# Swaps in an antibody Fv against a Rhodanobacteraceae antitoxin domain protein

The target is the antitoxin Xre/MbcA/ParS-like toxin-binding domain-containing protein from Rhodanobacteraceae.

Target sequence: MAVGIMRRIANLAHGIEPNRQAVWEWIHNTPIEEFDGRTALELVFDGQGERVVSLLEDILARREG

Starting Fv, with heavy (HC) and light (LC) chains each numbered sequentially: VH: EVQLVESGAEVKKPGSSVKVSCKASGYTFSSYLMHWVRQAPGQGLEWMGGIYPGSGVTYYAQKFQGRVTITADESTSTAYMELSSLRSEDTAVYYCARLPLRRSELDAVWGQGTTVTVSS VL: QSALTQPASVSGSLGQSVTISCTGTSSGVVYPPGVSWYQQHPGKAPNLMIYESTRPSGVSNRFSGSKSGNTASLTISGLQAEDEADYYCSSFDEDEFAVFGGGTKLTVL

Folding the sequences together gives this model.
């Protein structure tokens, strides 16, 4: 099955935050400092969802290293 | 006042295409996702896709399998939805809508609907 | 199947309360903050009644929304004749920005 950009973001964020509801709250409502206070949802609207993916991948890599 | 005004009713033959327009006013057109939703007679609401006019990014429901093309013209604040290879099952009222996707966007606005009739 | 399941119809007497449910299927999920409720009278465009648990300006406080698990609920208290309409829940699937329930016809007795 194809995985959409929102599903990719949610899956990566779930690797950081085990509460699935909190992951979706974060996607919709939490400003991201690295992106000038825009939310993950806003970046997806702007066609920049891969930037959110990269941020989350970096966070996960640092936590494993 | 936020308004969405759609183009007039269309009667089409199977196999043809229809293009419905949606002119927005009263808000910053480029800043909000514009949705297209249809409703066949006696049936429920069905999401077709949407566009974020600022970036031109589009989203399409899988069901329409490349038959839908959604565009926007920022200079006229107008979104367009084109449905090709029409069938009788495409007879419906077609709405454009601004729907809430964030807590700060509680102002839902629907166009008046465009009736498209596909008859052989 | 990314469908939201609603009962096909509900009914209630004038002055009573009714609740309309909206449940995600095995591939659909009711996510906060994505759930909205729309009222549609015959021949008219839908109207937003509830986003999450919040009423837009101008919507009667007789309308309220809640969520528990994978089920969202719209409750209408003090039923009036004009409440007779079709009601749709909407959320998103991870791959689509809007998914609508099948709709519920409310009959006021």
């Amino acid at each position: 099955m194809a995985v959409g950009i929102m599903r990719r973001i949610a899956n990566l964020a779930h690797g950081i935050e085990p509460n699935r509801q909190a992951v979706w709250e974060w996607i919709h409502n939490t400003p991201i400092e690295e992106f000038d206070g825009r939310t993950a949802l806003e970046l997806v609207f702007d066609g920049q969802g891969e930037r959110v993916v990269s941020l989350l991948e970096d966070i996960l890599a640092r936590r494993e290293g | 006042e936020v308004q969405l005004v759609e183009s007039g009713a269309e009667v089409k033959k199977p196999g043809s295409s229809v293009k419905v327009s949606c002119k927005a006013s009263g808000y910053t057109f480029s800043s909000y996702l514009m949705h297209w939703v249809r409703q066949a007679p006696g049936q429920g609401l069905e999401w077709m896709g949407g566009i974020y006019p600022g970036s031109g990014v589009t989203y399409y429901a899988q069901k329409f399998q490349g038959r839908v093309t959604i565009t926007a013209d920022e200079s006229t604040s107008t979104a367009y939805m084109e449905l090709s290879s029409l069938r009788s099952e495409d007879t419906a009222v077609y709405y454009c809508a601004r729907l809430p996707l964030r807590r700060s966007e509680l102002d839902a606005v629907w166009g008046q609907g465009t009736t498209v009739t596909v008859s052989s | 199947q990314s469908a939201l399941t609603q009962p096909a119809s509900v009914s209630g007497s004038l002055g009573q309360s009714v609740t309309i449910s909206c449940t995600g299927t095995s591939s659909g999920v009711v996510y906060p903050p994505g759930v909205s409720w729309y009222q549609q009278h015959p021949g008219k465009a839908p109207n937003l009644m509830i986003y999450e648990s919040t009423r837009p300006s101008g919507v009667s406080n007789r309308f309220s929304g809640s969520k528990s698990g994978n089920t969202a609920s719209l409750t209408i208290s003090g039923l009036q004749a004009e409440d007779e309409a079709d009601y749709y829940c909407s959320s998103f699937d991870e791959d689509e920005f809007a998914v609508f329930g099948g709709g519920t016809k409310l009959t006021v007795l």

All structures and effects on binding described here are computational predictions, not measurements.

## 1. LC P33N

LC Pro33, in CDR-L1, rests against the target's Glu25 and His28. The predicted effect of swapping it for asparagine is an increase in binding, and the variant becomes the working design.

Asn33 lies against target Trp24 in a shifted pose, where HC Arg103 gains a backbone hydrogen bond to target Asn29 and LC Lys67 bonds to target Gln21. The benefit may owe more to this repositioning than to asparagine itself.

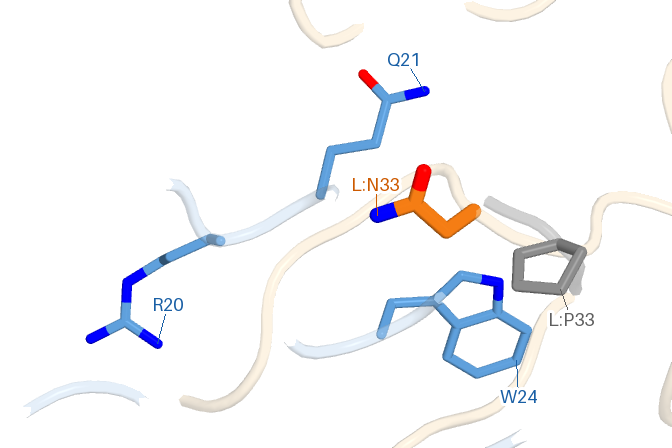
LC P33N near target Arg20, Gln21 and Trp24, with the old binder laid onto the new pose, the old side chain gray, the new one orange and target residues blue. These views use one predicted model apiece and draw its polar contacts as dashes; the text counts only contacts that most of the models share.

## 2. LC D95Y

LC Asp95, in CDR-L3, forms a salt bridge with target Arg7. Modelled in complex with the target, the D95Y variant appears to be a weaker binder and is set aside.

Tyr95 still touches Arg7 and hydrogen bonds to target Asn11, but this probably does not repay the lost charge pair. LC Glu52 also comes close to the like-charged target Glu25.

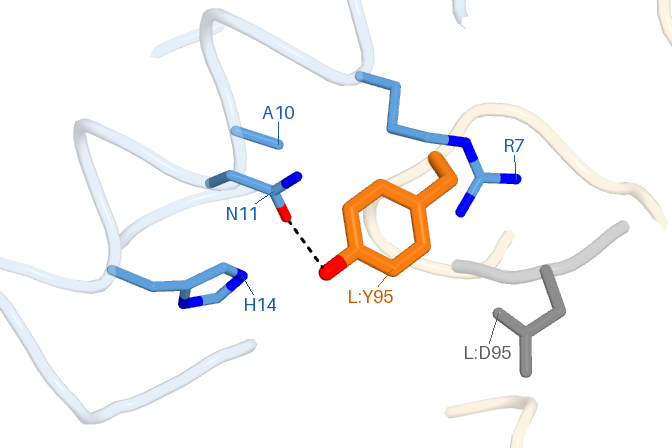
LC D95Y, overlaid in the new pose, with target Arg7, Ala10, Asn11 and His14.

## 3. HC R102S

HC Arg102, in CDR-H3, contacts target His28 and forms a salt bridge with target Glu42. With R102S, the binder is expected to bind less tightly, so arginine stays.

Ser102 only grazes His28, and the pose shifts. Serine is short and uncharged, so the missing link to Glu42 is the likely cost.

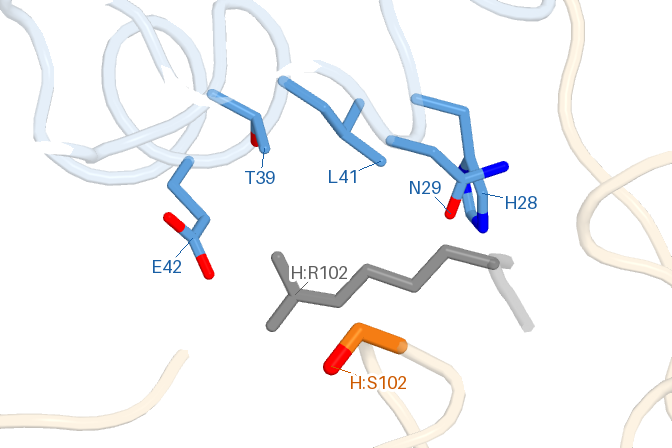
HC R102S with target His28, Asn29, Thr39, Leu41 and Glu42.

## 4. HC R103N

Next along CDR-H3, HC Arg103 pairs with target Glu25 and meets target Asn29 through packing and a backbone hydrogen bond. If R103N is introduced, binding is predicted to weaken, and the swap is dropped.

Asn103 has no steady partner, and the shifted pose takes away the hydrogen bond from HC Ser55 to the target's Phe45 backbone. The Glu25 salt bridge may help hold this working design in place.

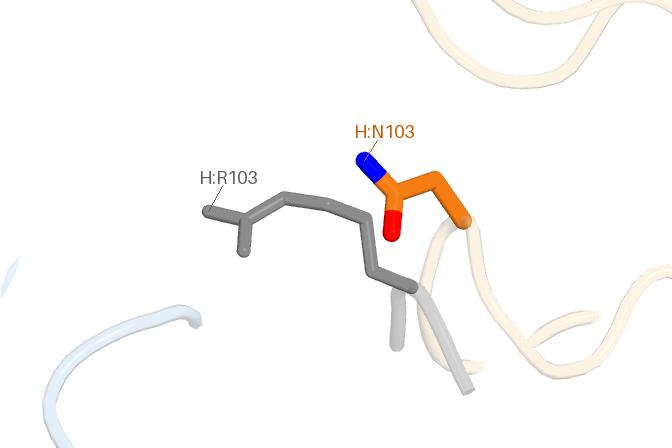
HC R103N, overlaid in the new pose, with no target residue close enough to draw.

## 5. HC L33F

HC Leu33, in CDR-H1, sits against target Phe45. The sequence containing L33F is computed to bind more tightly and becomes the working design.

Phe33 keeps the same partner, plausibly offering it a broader, aromatic surface. Elsewhere, HC Leu101 gains a backbone hydrogen bond to target His28, and LC Glu94 gains a salt bridge with target Arg7.

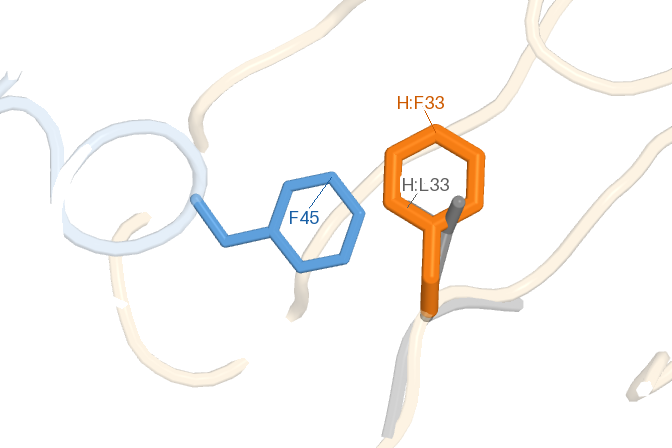
HC L33F with target Phe45.

## 6. HC V57T and LC P32L/N33P

HC Val57, in CDR-H2, skims target residues Val44 to Gly47. In CDR-L1, LC Pro32 brushes target Gln21, while LC Asn33 bonds to the Gln21 backbone and touches target Trp24. Against the working design, HC V57T with LC P32L/N33P is predicted to be far stronger. All three swaps carry forward, undoing step 1.

Thr57 settles against Gly47, Pro33 lies on Trp24, and Leu32 makes no steady contact. The pose shifts, bringing HC His35 onto target Phe45, and HC Tyr52 and Ser55 onto target Asp46, while HC Arg103 loses its salt bridge. Better seating of the heavy chain may explain the gain, but no single swap can be credited.

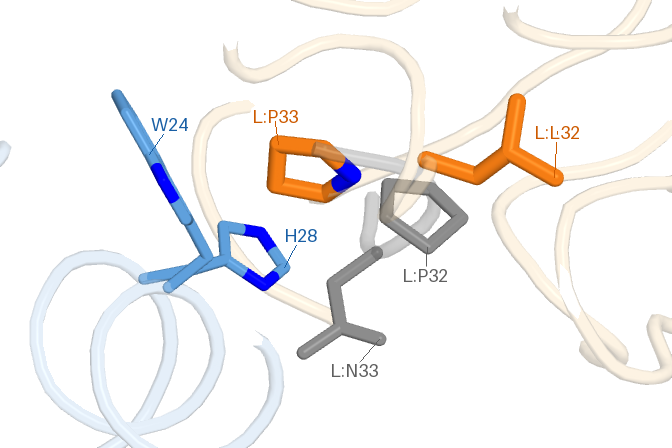
LC P32L/N33P, overlaid in the new pose, with target Trp24 and His28.

## 7. LC F97P

LC Phe97, in CDR-L3, contacts target Met6, Val44 and Phe45. The predicted change for F97P is a large decrease in binding, and the working design stands.

Pro97 reaches only Phe45, and HC His35 loses its contact with that residue. Proline probably cannot cover this hydrophobic patch and may also distort the loop.

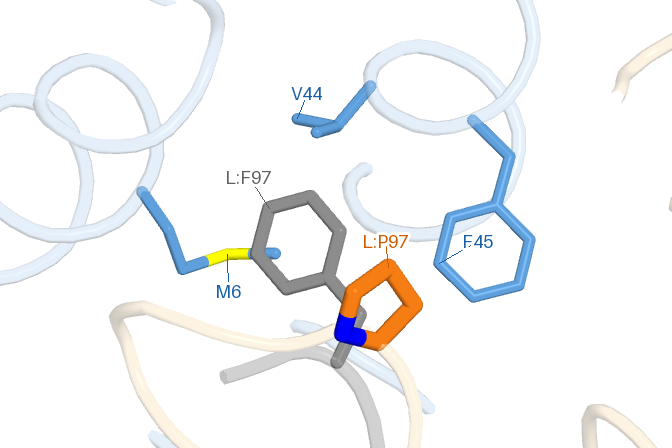
LC F97P with target Met6, Val44 and Phe45.

## 8. HC R103S

HC Arg103 now makes only a hydrogen bond to target Asn29. In the modelled complex, the R103S variant seems about as strong a binder as the working design, which is retained.

Ser103 has no lasting contact, while LC Pro33 and Gly34 pick up target His28. The contrast with step 4 may arise because the Glu25 salt bridge is already gone, although the replacement also differs.

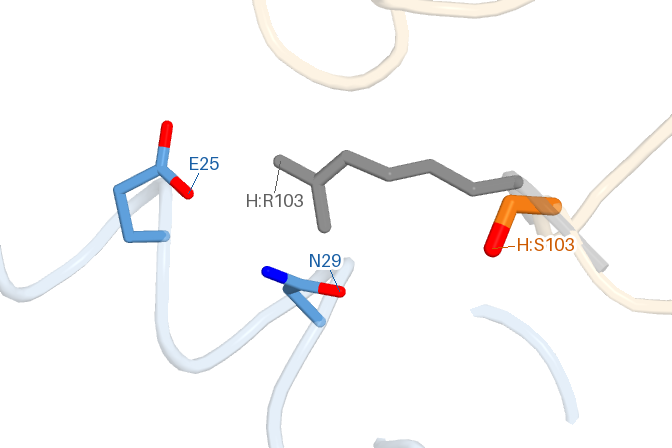
HC R103S with target Glu25 and Asn29.

## 9. LC D93Y

LC Asp93, in CDR-L3, makes only glancing contact with target Met6 and Trp24. With D93Y, the binder is expected to bind far less tightly, and the swap is rejected.

Tyr93 finds no steady partner, and the heavy chain loses contacts with target Asn29, Leu41 and Phe45. Aspartate may support the loop's shape, since its own contacts do not explain so large an effect.

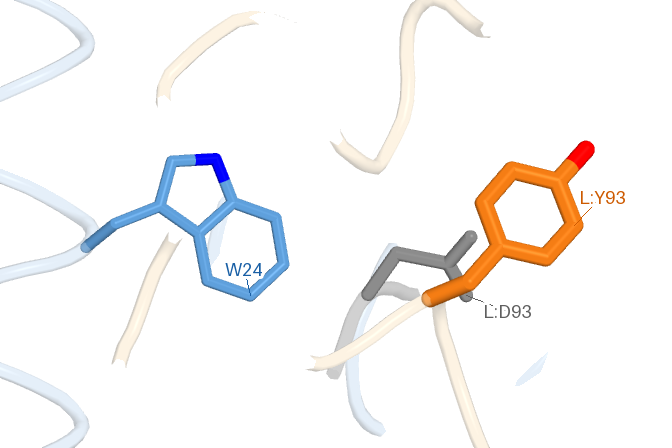
LC D93Y with target Trp24.

## 10. HC Y59T and LC F92D/D95G

HC Tyr59, in CDR-H2, touches target Ile5 and Val44 and bonds to the Val44 backbone. In CDR-L3, LC Phe92 nestles among target Trp24, Ile27, His28 and Leu41, and LC Asp95 pairs with target Arg7. If HC Y59T and LC F92D/D95G are introduced, binding is predicted to weaken greatly, so none is kept.

The pose shifts, Thr59 and Gly95 barely reach the target, and Asp92 holds only His28, with a hydrogen bond. Removing two rings from largely hydrophobic surfaces and breaking a salt bridge could all contribute.

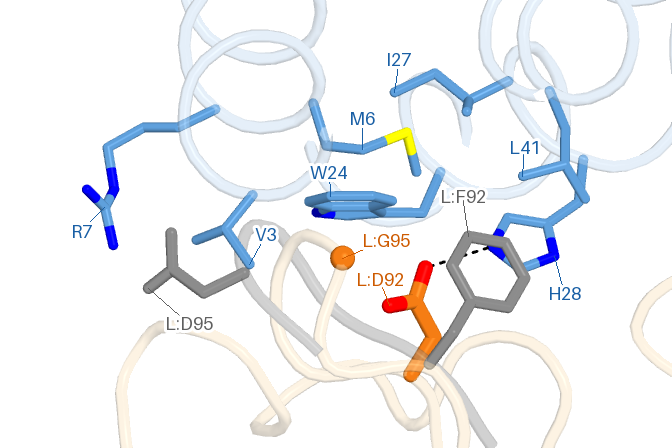
LC F92D/D95G with target residues including Arg7, Trp24, Ile27, His28 and Leu41.

## 11. LC D93F

This step returns to LC Asp93, at the fringe of target Met6 and Trp24. The sequence containing D93F is computed to bind far more loosely and is discarded.

Phe93 makes no steady contact, and HC His35 and Arg103 lose their partners, as they do with D93Y. The similar results suggest that the problem is ring bulk or the loss of aspartate, not the tyrosine hydroxyl.

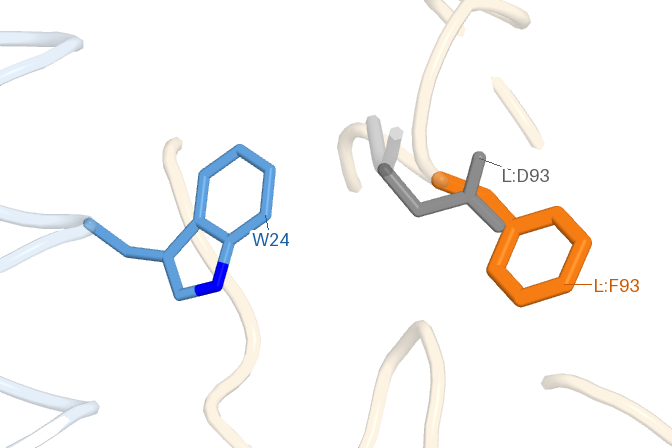
LC D93F with target Trp24.

## 12. HC Y52F

HC Tyr52, in CDR-H2, lies against target Phe45 and Asp46. Compared with the working design, Y52F is predicted to be roughly equivalent, and tyrosine stays.

Phe52 keeps both contacts, which suggests that the ring does the work and the hydroxyl adds little.

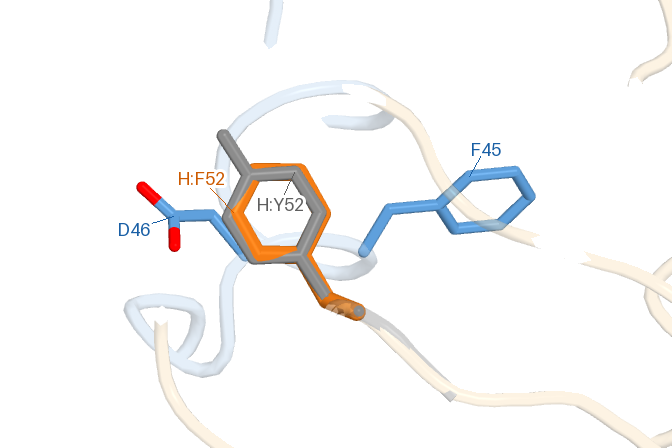
HC Y52F with target Phe45 and Asp46.

## 13. HC R103S and LC Y31F/G34F

HC Arg103 bonds to target Asn29. In CDR-L1, LC Tyr31 contacts target Arg20, Gln21 and Trp24, and LC Gly34 just reaches target His28. The predicted effect of HC R103S with LC Y31F/G34F is a decrease in binding, so the set is dropped.

Ser103 loses contact, Phe31 keeps the tyrosine's partners, and Phe34 spreads over target Trp24, Glu25 and His28. LC Tyr51 no longer packs against His28, nor LC Phe92 against target Ile27. Since R103S alone changes little, crowding by Phe34 is a plausible cause, though Y31F cannot be excluded.

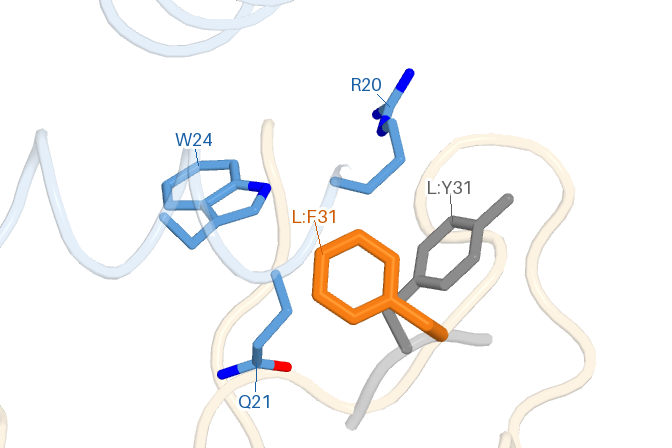
LC Y31F, overlaid in the new pose, with target Arg20, Gln21 and Trp24.

## 14. HC S55H/R102H and LC G34N

HC Ser55, in CDR-H2, bonds to the target's Asp46 backbone, HC Arg102 pairs with target Glu42, and LC Gly34 grazes target His28. Modelled with the target, the variant carrying HC S55H/R102H and LC G34N appears a far weaker binder and is not adopted.

His55 loses the backbone bond, and His102 trades the salt bridge for a hydrogen bond. Asn34 engages target His28 and Asn29, while LC Tyr51 lets go of His28. Any of these changes could be responsible, and the loss of charge at HC 102 echoes step 3.

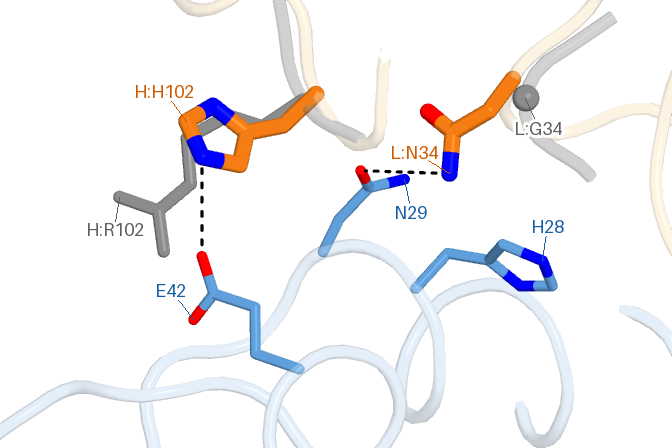
HC R102H and LC G34N with target His28, Asn29 and Glu42.

## 15. LC Y51E/E52L/F97L

The framework residue LC Tyr51 touches and hydrogen bonds to target His28. LC Glu52, in CDR-L2, skims target His28 and Asn29, and LC Phe97 covers target Met6, Val44 and Phe45. With Y51E/E52L/F97L, the binder is expected to bind far less tightly, leaving the working design unchanged.

Neither Glu51 nor Leu52 holds a contact, and Leu97 keeps only Phe45, as proline does in step 7. Reduced aromatic packing is a likely cause, but the swaps are not separated here.

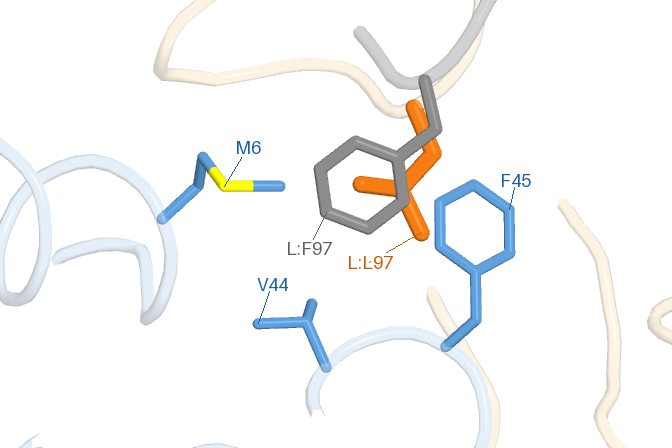
LC F97L with target Met6, Val44 and Phe45.

## 16. LC E94W

LC Glu94, in CDR-L3, rests against target Arg7 and Trp24. If E94W is introduced, binding is predicted to weaken sharply, so glutamate stays.

Trp94 reaches further, adding target Met6, Ala10, Ile27 and His28, yet LC Tyr31 loses Trp24 and HC His35 loses target Phe45. The bulky ring may disturb the existing fit, and it removes a negative charge beside Arg7.

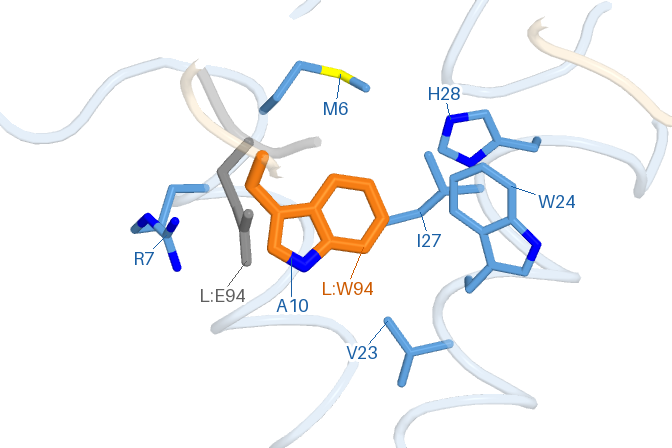
LC E94W with target residues including Met6, Arg7, Trp24, Ile27 and His28.

## 17. HC Y52W

HC Tyr52 presents its ring to target Phe45 and Asp46. The sequence containing Y52W is computed to bind more loosely and is set aside.

Trp52 keeps both partners and adds a hydrogen bond to Asp46, but HC His35, Leu101 and Arg103 each lose a contact. The larger ring may favor Asp46 at the expense of the wider interface.

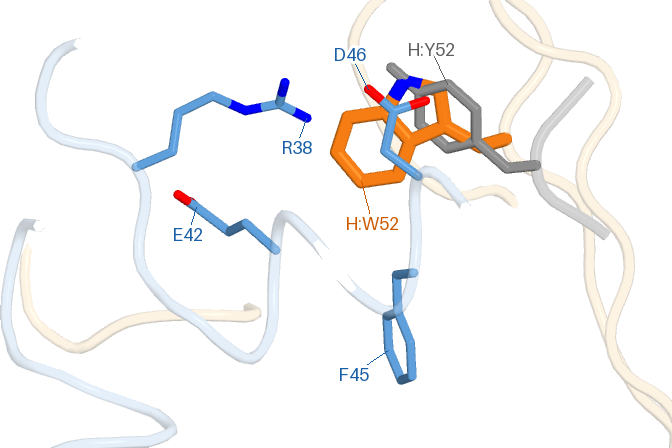
HC Y52W with target Arg38, Glu42, Phe45 and Asp46.

## Final design and what the target favors

The best design is the one from step 6, predicted to bind far more tightly than the start. It carries HC L33F/V57T and LC P32L.

Final sequence: VH: EVQLVESGAEVKKPGSSVKVSCKASGYTFSSYFMHWVRQAPGQGLEWMGGIYPGSGTTYYAQKFQGRVTITADESTSTAYMELSSLRSEDTAVYYCARLPLRRSELDAVWGQGTTVTVSS VL: QSALTQPASVSGSLGQSVTISCTGTSSGVVYLPGVSWYQQHPGKAPNLMIYESTRPSGVSNRFSGSKSGNTASLTISGLQAEDEADYYCSSFDEDEFAVFGGGTKLTVL

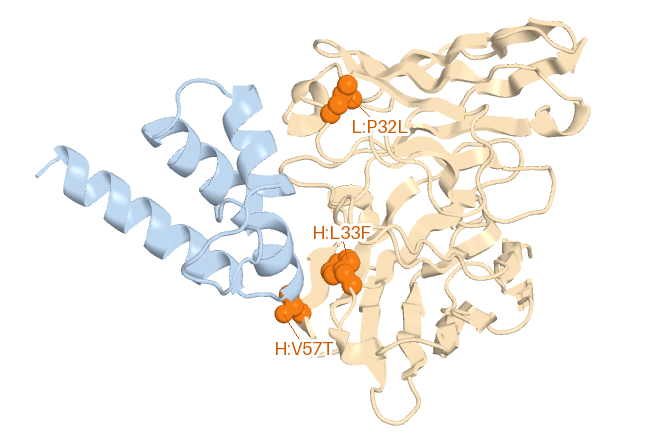
The final complex, with the target pale blue, the binder pale orange and side chains that differ from the start as orange spheres.

The predictions favor aromatic coverage of two target patches. Around target Phe45 sit HC Phe33, His35 and Tyr52 and LC Phe97, with HC Tyr59 on neighboring Val44. Phenylalanine is preferred to leucine at HC 33, and either tyrosine or phenylalanine suits HC 52. Around target Trp24 and His28 sit LC Tyr31, Pro33, Tyr51 and Phe92, although those aromatic residues are varied only in combined swaps.

At the edges, the models favor complementary charges: HC Arg102 for target Glu42, and acidic LC 94 and 95 near target Arg7. Small polar residues at HC 55 and 57 fit against target Asp46 and Gly47, while HC 103 tolerates serine in the final pose.

The predictions argue against removing those charges, shrinking LC Phe97, placing tryptophan at HC 52 or LC 94, or replacing LC Asp93 with an aromatic ring. Enlarging LC Gly34 is also suspect. On this target, a bulkier side chain that adds contacts of its own often costs others elsewhere and lowers predicted binding.